Engineer: A tryptophan stands out at this site on Vacuolar protein-sorting-associated protein 25 from Paraneoptera, with two phenylalanines nearby. Our binder is a 90-residue minibinder.

The target sequence is: MDEDFDWPWQYNFPPFFTIQVNRETLNLQIQAWKQLVLDYLKAKKQSILDVREAQQTPLFRNTSINRQLSVDGIVQVMEDLSKTGHAESVDKSKNRWYIYWEPVEELSAAVYRWASNNGFIGSVCTLYELIEGENTIDEVFYNLEEDVLLKVLKRLEHENKAEIMILDDSKGVKFF

The starting binder is: SLFSIKELEKILKKLEREMNALIILRKFLALLKKKVYEEAGGGPLNESQKAKVAEIEKFQKLLAQQMMLVDQAMAAVRKEIERLKKEQNQ

Analyst: The structures and outcomes here are all computed rather than measured, with effects on binding judged from predicted complexes. The tryptophan is target W9, and the phenylalanines are F13 and F16. The binder's first helix lies across them and the target helix running from E24, while its second helix meets target W9, N12 and F13.

Engineer: Binder L62, in the second helix, only grazes target W9. Does L62P improve complementarity at the interface?

Analyst: No, predicted binding is about unchanged, so the starting design remains our baseline, the best so far. Proline makes no steady target contact, which suggests that the leucine's light touch contributes little.

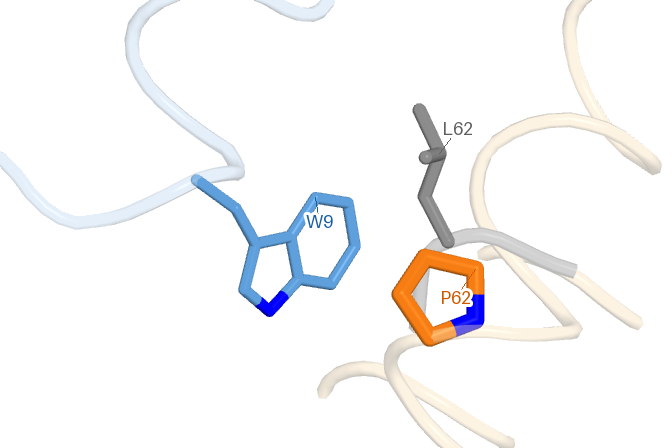
L62P is shown beside target W9, with the old side chain gray, the new one orange and target residues blue. In every panel, a dashed line is a polar contact in that particular model; the text follows the consensus of the predictions, so the two can differ.

Engineer: Binder I24, in the first helix, rests against target L28 and Q31. Does I24F compromise recognition of the target?

Analyst: Yes, predicted recognition is compromised. The mutant has no reliable pose from which to read contacts, but a rigid aromatic ring may be too bulky for the space isoleucine fills.

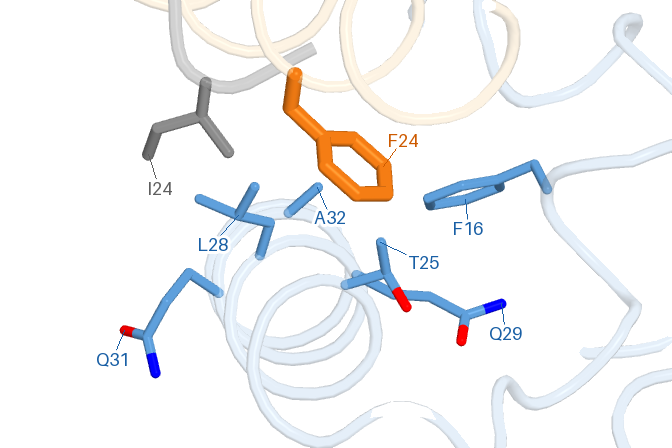
I24F is shown with target L28, Q31, A32 and their neighbors.

Engineer: Binder F28 reaches from the first helix to target F13, F16, Q20, T25 and Q29. Does the F28L mutant lose or gain affinity relative to the baseline?

Analyst: It loses a great deal of predicted affinity, and its placement becomes uncertain. Leucine is still hydrophobic, but probably cannot span this pocket or meet the target's aromatic rings as phenylalanine does.

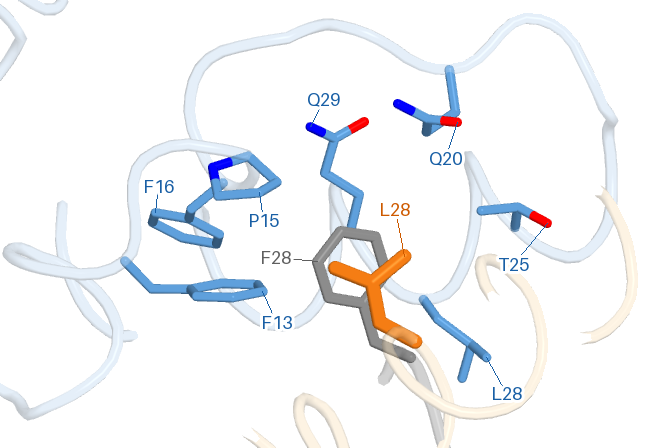
F28L is shown among target residues including F13, F16, Q20, T25 and Q29.

Engineer: Next door, binder L29 lies against target W9 and F13. Does L29D compromise binding relative to the baseline?

Analyst: Yes, it severely compromises predicted binding, and no dependable pose emerges. A likely reason is that aspartate gives up nonpolar packing and puts a charge against aromatic rings, where shedding its water is costly.

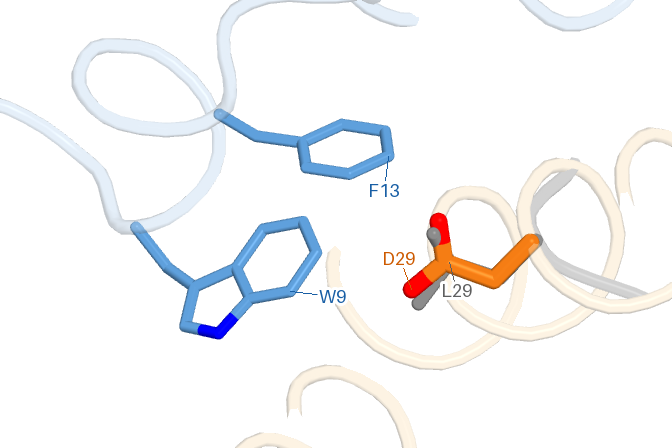
L29D is shown with target W9 and F13, the mutant laid onto the baseline's pose.

Engineer: Return to binder F28, in its pocket by target F13 and F16. True or false: relative to the baseline, F28H would favor binding.

Analyst: False; it is predicted to disfavor binding strongly. The new contacts are uncertain. Histidine keeps a flat ring but is smaller and more polar, so ring shape alone seems insufficient.

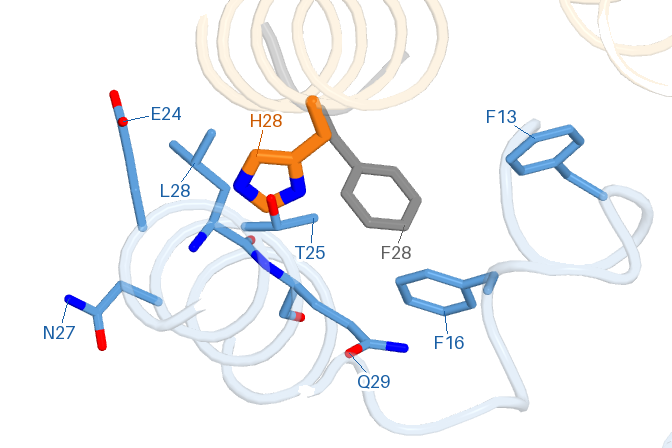
F28H is shown on the baseline's pose, near target F13, F16, T25 and Q29.

Engineer: Binder L32, a turn further along, leans on target F13. Does L32H improve complementarity?

Analyst: No, modelled binding worsens, and the mutant cannot be placed with confidence. Polar histidine presumably covers the target's phenylalanine less well than leucine does.

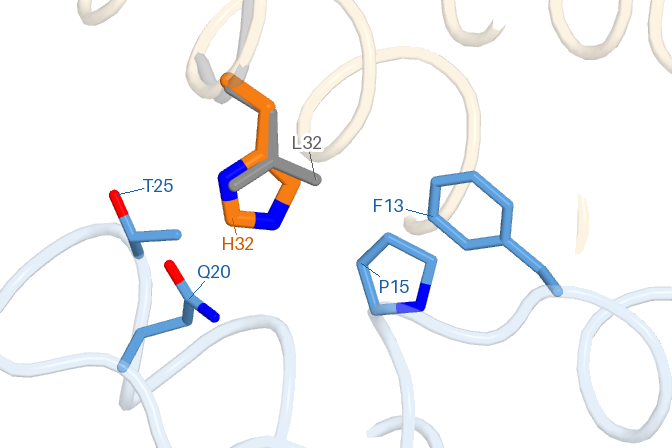
L32H is shown on the baseline's pose, with target F13, P15, Q20 and T25.

Engineer: One mutant combines F28Y, L31H and L62V. In the baseline, binder F28 fills its pocket, L31 meets target E24 and T25, and L62 brushes target W9. Does the combination compromise recognition?

Analyst: Yes, predicted recognition is badly compromised, with no trustworthy pose. Tyrosine's hydroxyl may be hard to accommodate in the pocket, but the mutations come together, so none can take the blame alone.

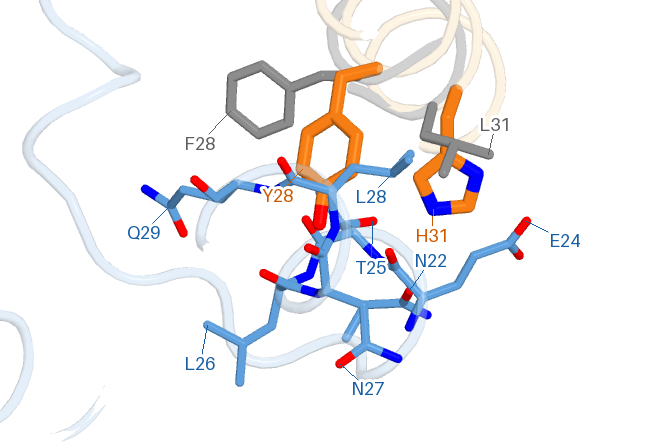
F28Y and L31H are shown on the baseline's pose, near target E24, T25, L28 and Q29.

Engineer: Back to binder I24, against target L28 and Q31. Does the I24Q mutant lose or gain affinity?

Analyst: It loses predicted affinity by a wide margin, and its position on the target is unresolved. Glutamine probably offers target L28 too little nonpolar surface. Taken with I24F, this suggests a preference for a compact hydrophobic side chain.

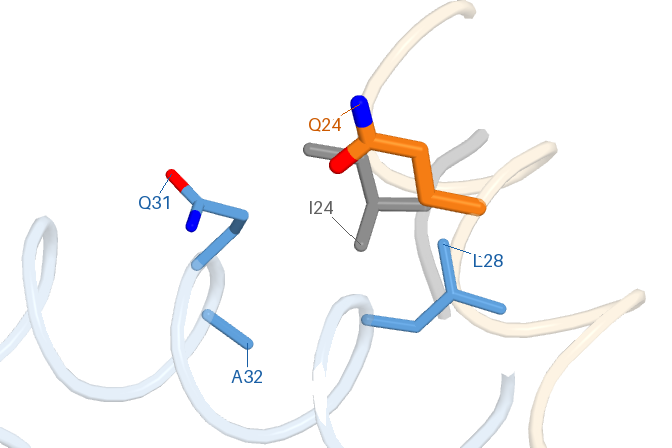
I24Q is shown with target L28, Q31 and A32.

Engineer: Binder F59, in the second helix, contacts target W9, N12 and F13. Does F59L compromise binding relative to the baseline?

Analyst: Yes, it compromises computed binding, and the starting design is still the baseline. No reliable pose shows the new contacts, but leucine plausibly covers less of this aromatic patch than a broad ring.

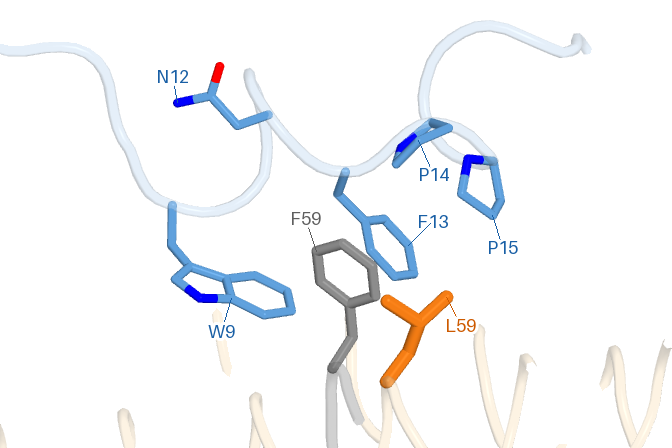
F59L is shown with target W9, N12, F13, P14 and P15.

Engineer: Binder K35, in the first helix, makes only glancing contact with target Q20. True or false: K35E would favor binding.

Analyst: True, according to the prediction, and this mutant becomes the baseline. The glutamate forms a hydrogen bond with target T25. A carboxylate can accept a bond from threonine's hydroxyl, which may secure this polar edge of the site.

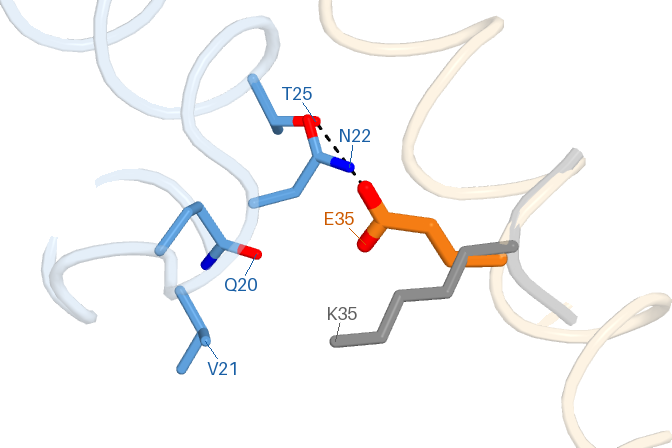
K35E is shown with target Q20, V21, N22 and T25.

Engineer: With K35E in place, binder L62 still just skims target W9. Does L62P improve complementarity in this background?

Analyst: Yes, predicted binding improves, and the baseline now carries both mutations. Proline also only skims target W9, so the contacts don't explain the gain. Since proline usually strains a helix and this mutation is neutral in the starting design, the benefit may depend on context.

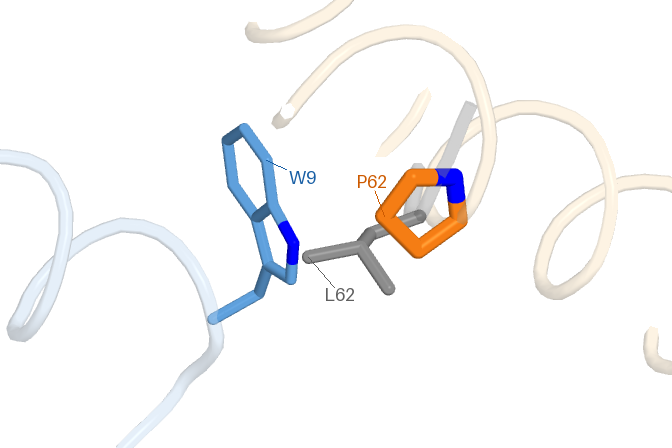
L62P is shown next to target W9.

Engineer: Binder K27, in the first helix, lies along target L28. Does K27F compromise recognition?

Analyst: Yes, modelled recognition suffers greatly, so lysine stays. Phenylalanine still rests on target L28, leaving the loss unexplained by contacts. Perhaps the position suits a flexible chain that can pack while keeping a charged tip in water.

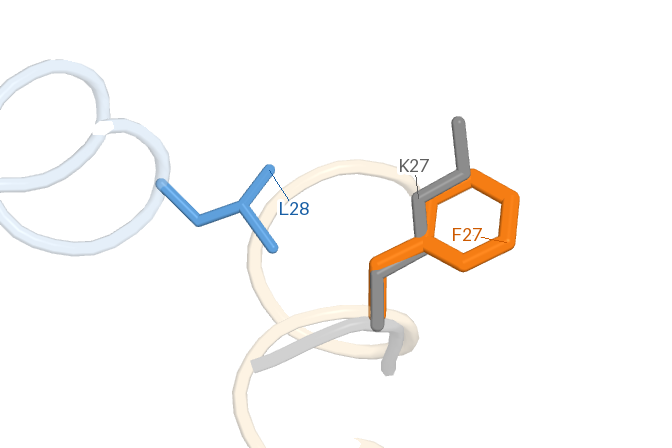
K27F is shown with target L28.

Engineer: Consider A21G, L25F and L31Q together, all in the first helix. Binder A21 has no steady target contact, L25 sits on target W9 and Q10, and L31 now meets target E24, T25 and L28. Does this mutant lose or gain affinity relative to the baseline?

Analyst: It gains a great deal of predicted affinity, and all three mutations enter the baseline. Binder G21 lightly touches target Q35. Binder F25 keeps the leucine's partners and also reaches target F13, while binder Q31 retains its predecessor's packing and adds a hydrogen bond to target T25.

Elsewhere, binder R17 settles against target Q35 with a backbone hydrogen bond, and binder N20 bonds to Q35 too. Binder L29 loses its contact with target W9, and binder L32 its contact with target Q20. Wider aromatic packing and the new hydrogen bonds plausibly outweigh those losses, but no single mutation can be credited.

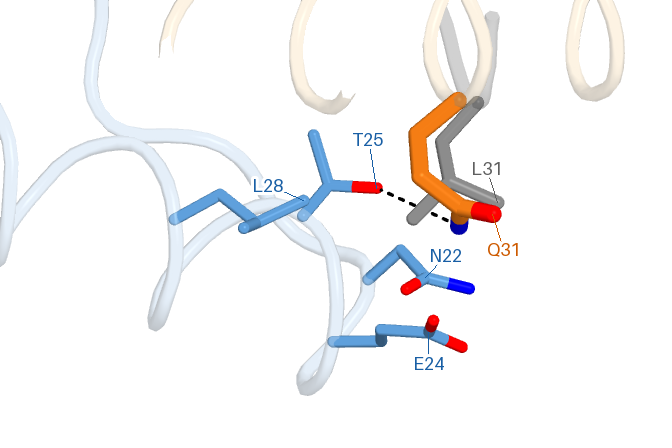
L31Q is shown with target N22, E24, T25 and L28.

Engineer: Binder Q31 touches target E24, T25 and L28, with that hydrogen bond to T25. Does Q31K compromise binding relative to the baseline?

Analyst: No, predicted binding roughly matches it, and the baseline keeps glutamine. Lysine forms a salt bridge with target E24 and still lies against T25, but gives up the hydrogen bond and the L28 contact. One polar interaction seems to compensate for another.

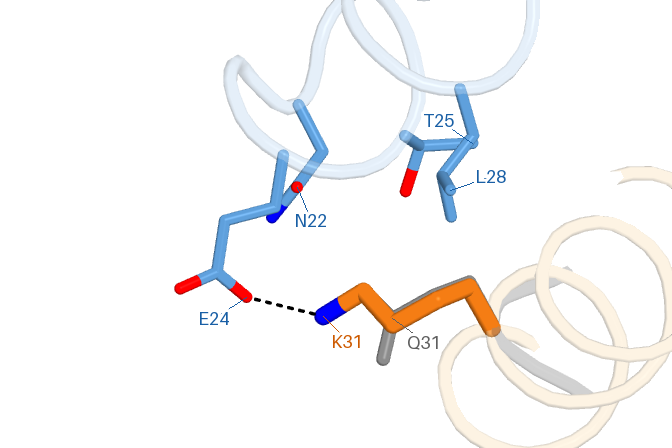
Q31K is shown with target N22, E24, T25 and L28.

Engineer: In the current baseline, binder P62 sits against target W9. True or false: P62I would favor binding.

Analyst: False; predicted binding is essentially unaffected, so proline stays. Isoleucine also rests on target W9, while binder L63 loses its contact with W9 and binder N20 loses its hydrogen bond to target Q35. Those losses may offset any benefit from the larger side chain.

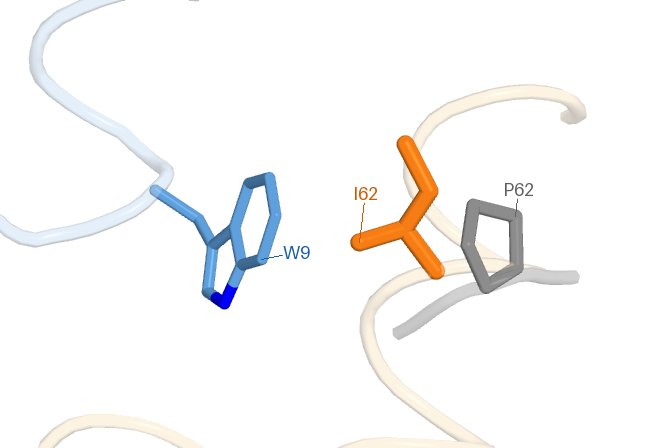
P62I is shown beside target W9.

Engineer: Which design is best overall?

Analyst: The one carrying A21G, L25F, L31Q, K35E and L62P. It is predicted to bind far better than the start, and its interface is modelled with confidence.

Its sequence is: SLFSIKELEKILKKLEREMNGLIIFRKFLAQLKKEVYEEAGGGPLNESQKAKVAEIEKFQKPLAQQMMLVDQAMAAVRKEIERLKKEQNQ

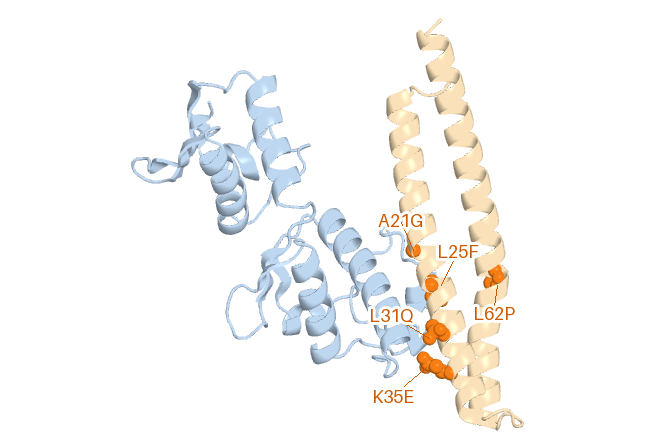
The whole final complex is shown with the target pale blue, the binder pale orange and the side chains that differ from the start as orange spheres.

Engineer: What does this target want from a binder?

Analyst: The predictions favor a hydrophobic center over target W9, F13 and F16. On the binder, that means phenylalanine at 28 and 59, leucine at 29 and 32, and a compact isoleucine at 24 against the neighboring target helix. Binder F25 extends the aromatic contact, though its support comes only from a combined mutant.

Around that center, they favor polar partners: binder E35 for target T25, glutamine or lysine at binder 31 for target T25 or E24, and binder R17 and N20 for target Q35, with R17 also forming a salt bridge to target D39. Binder 62 is tolerant, and proline's advantage there is conditional.

The changes to avoid, on these predictions, are shrinking the rings at binder 28 and 59, putting polar or charged side chains into the hydrophobic center, and adding aromatic bulk at binder 24 or 27.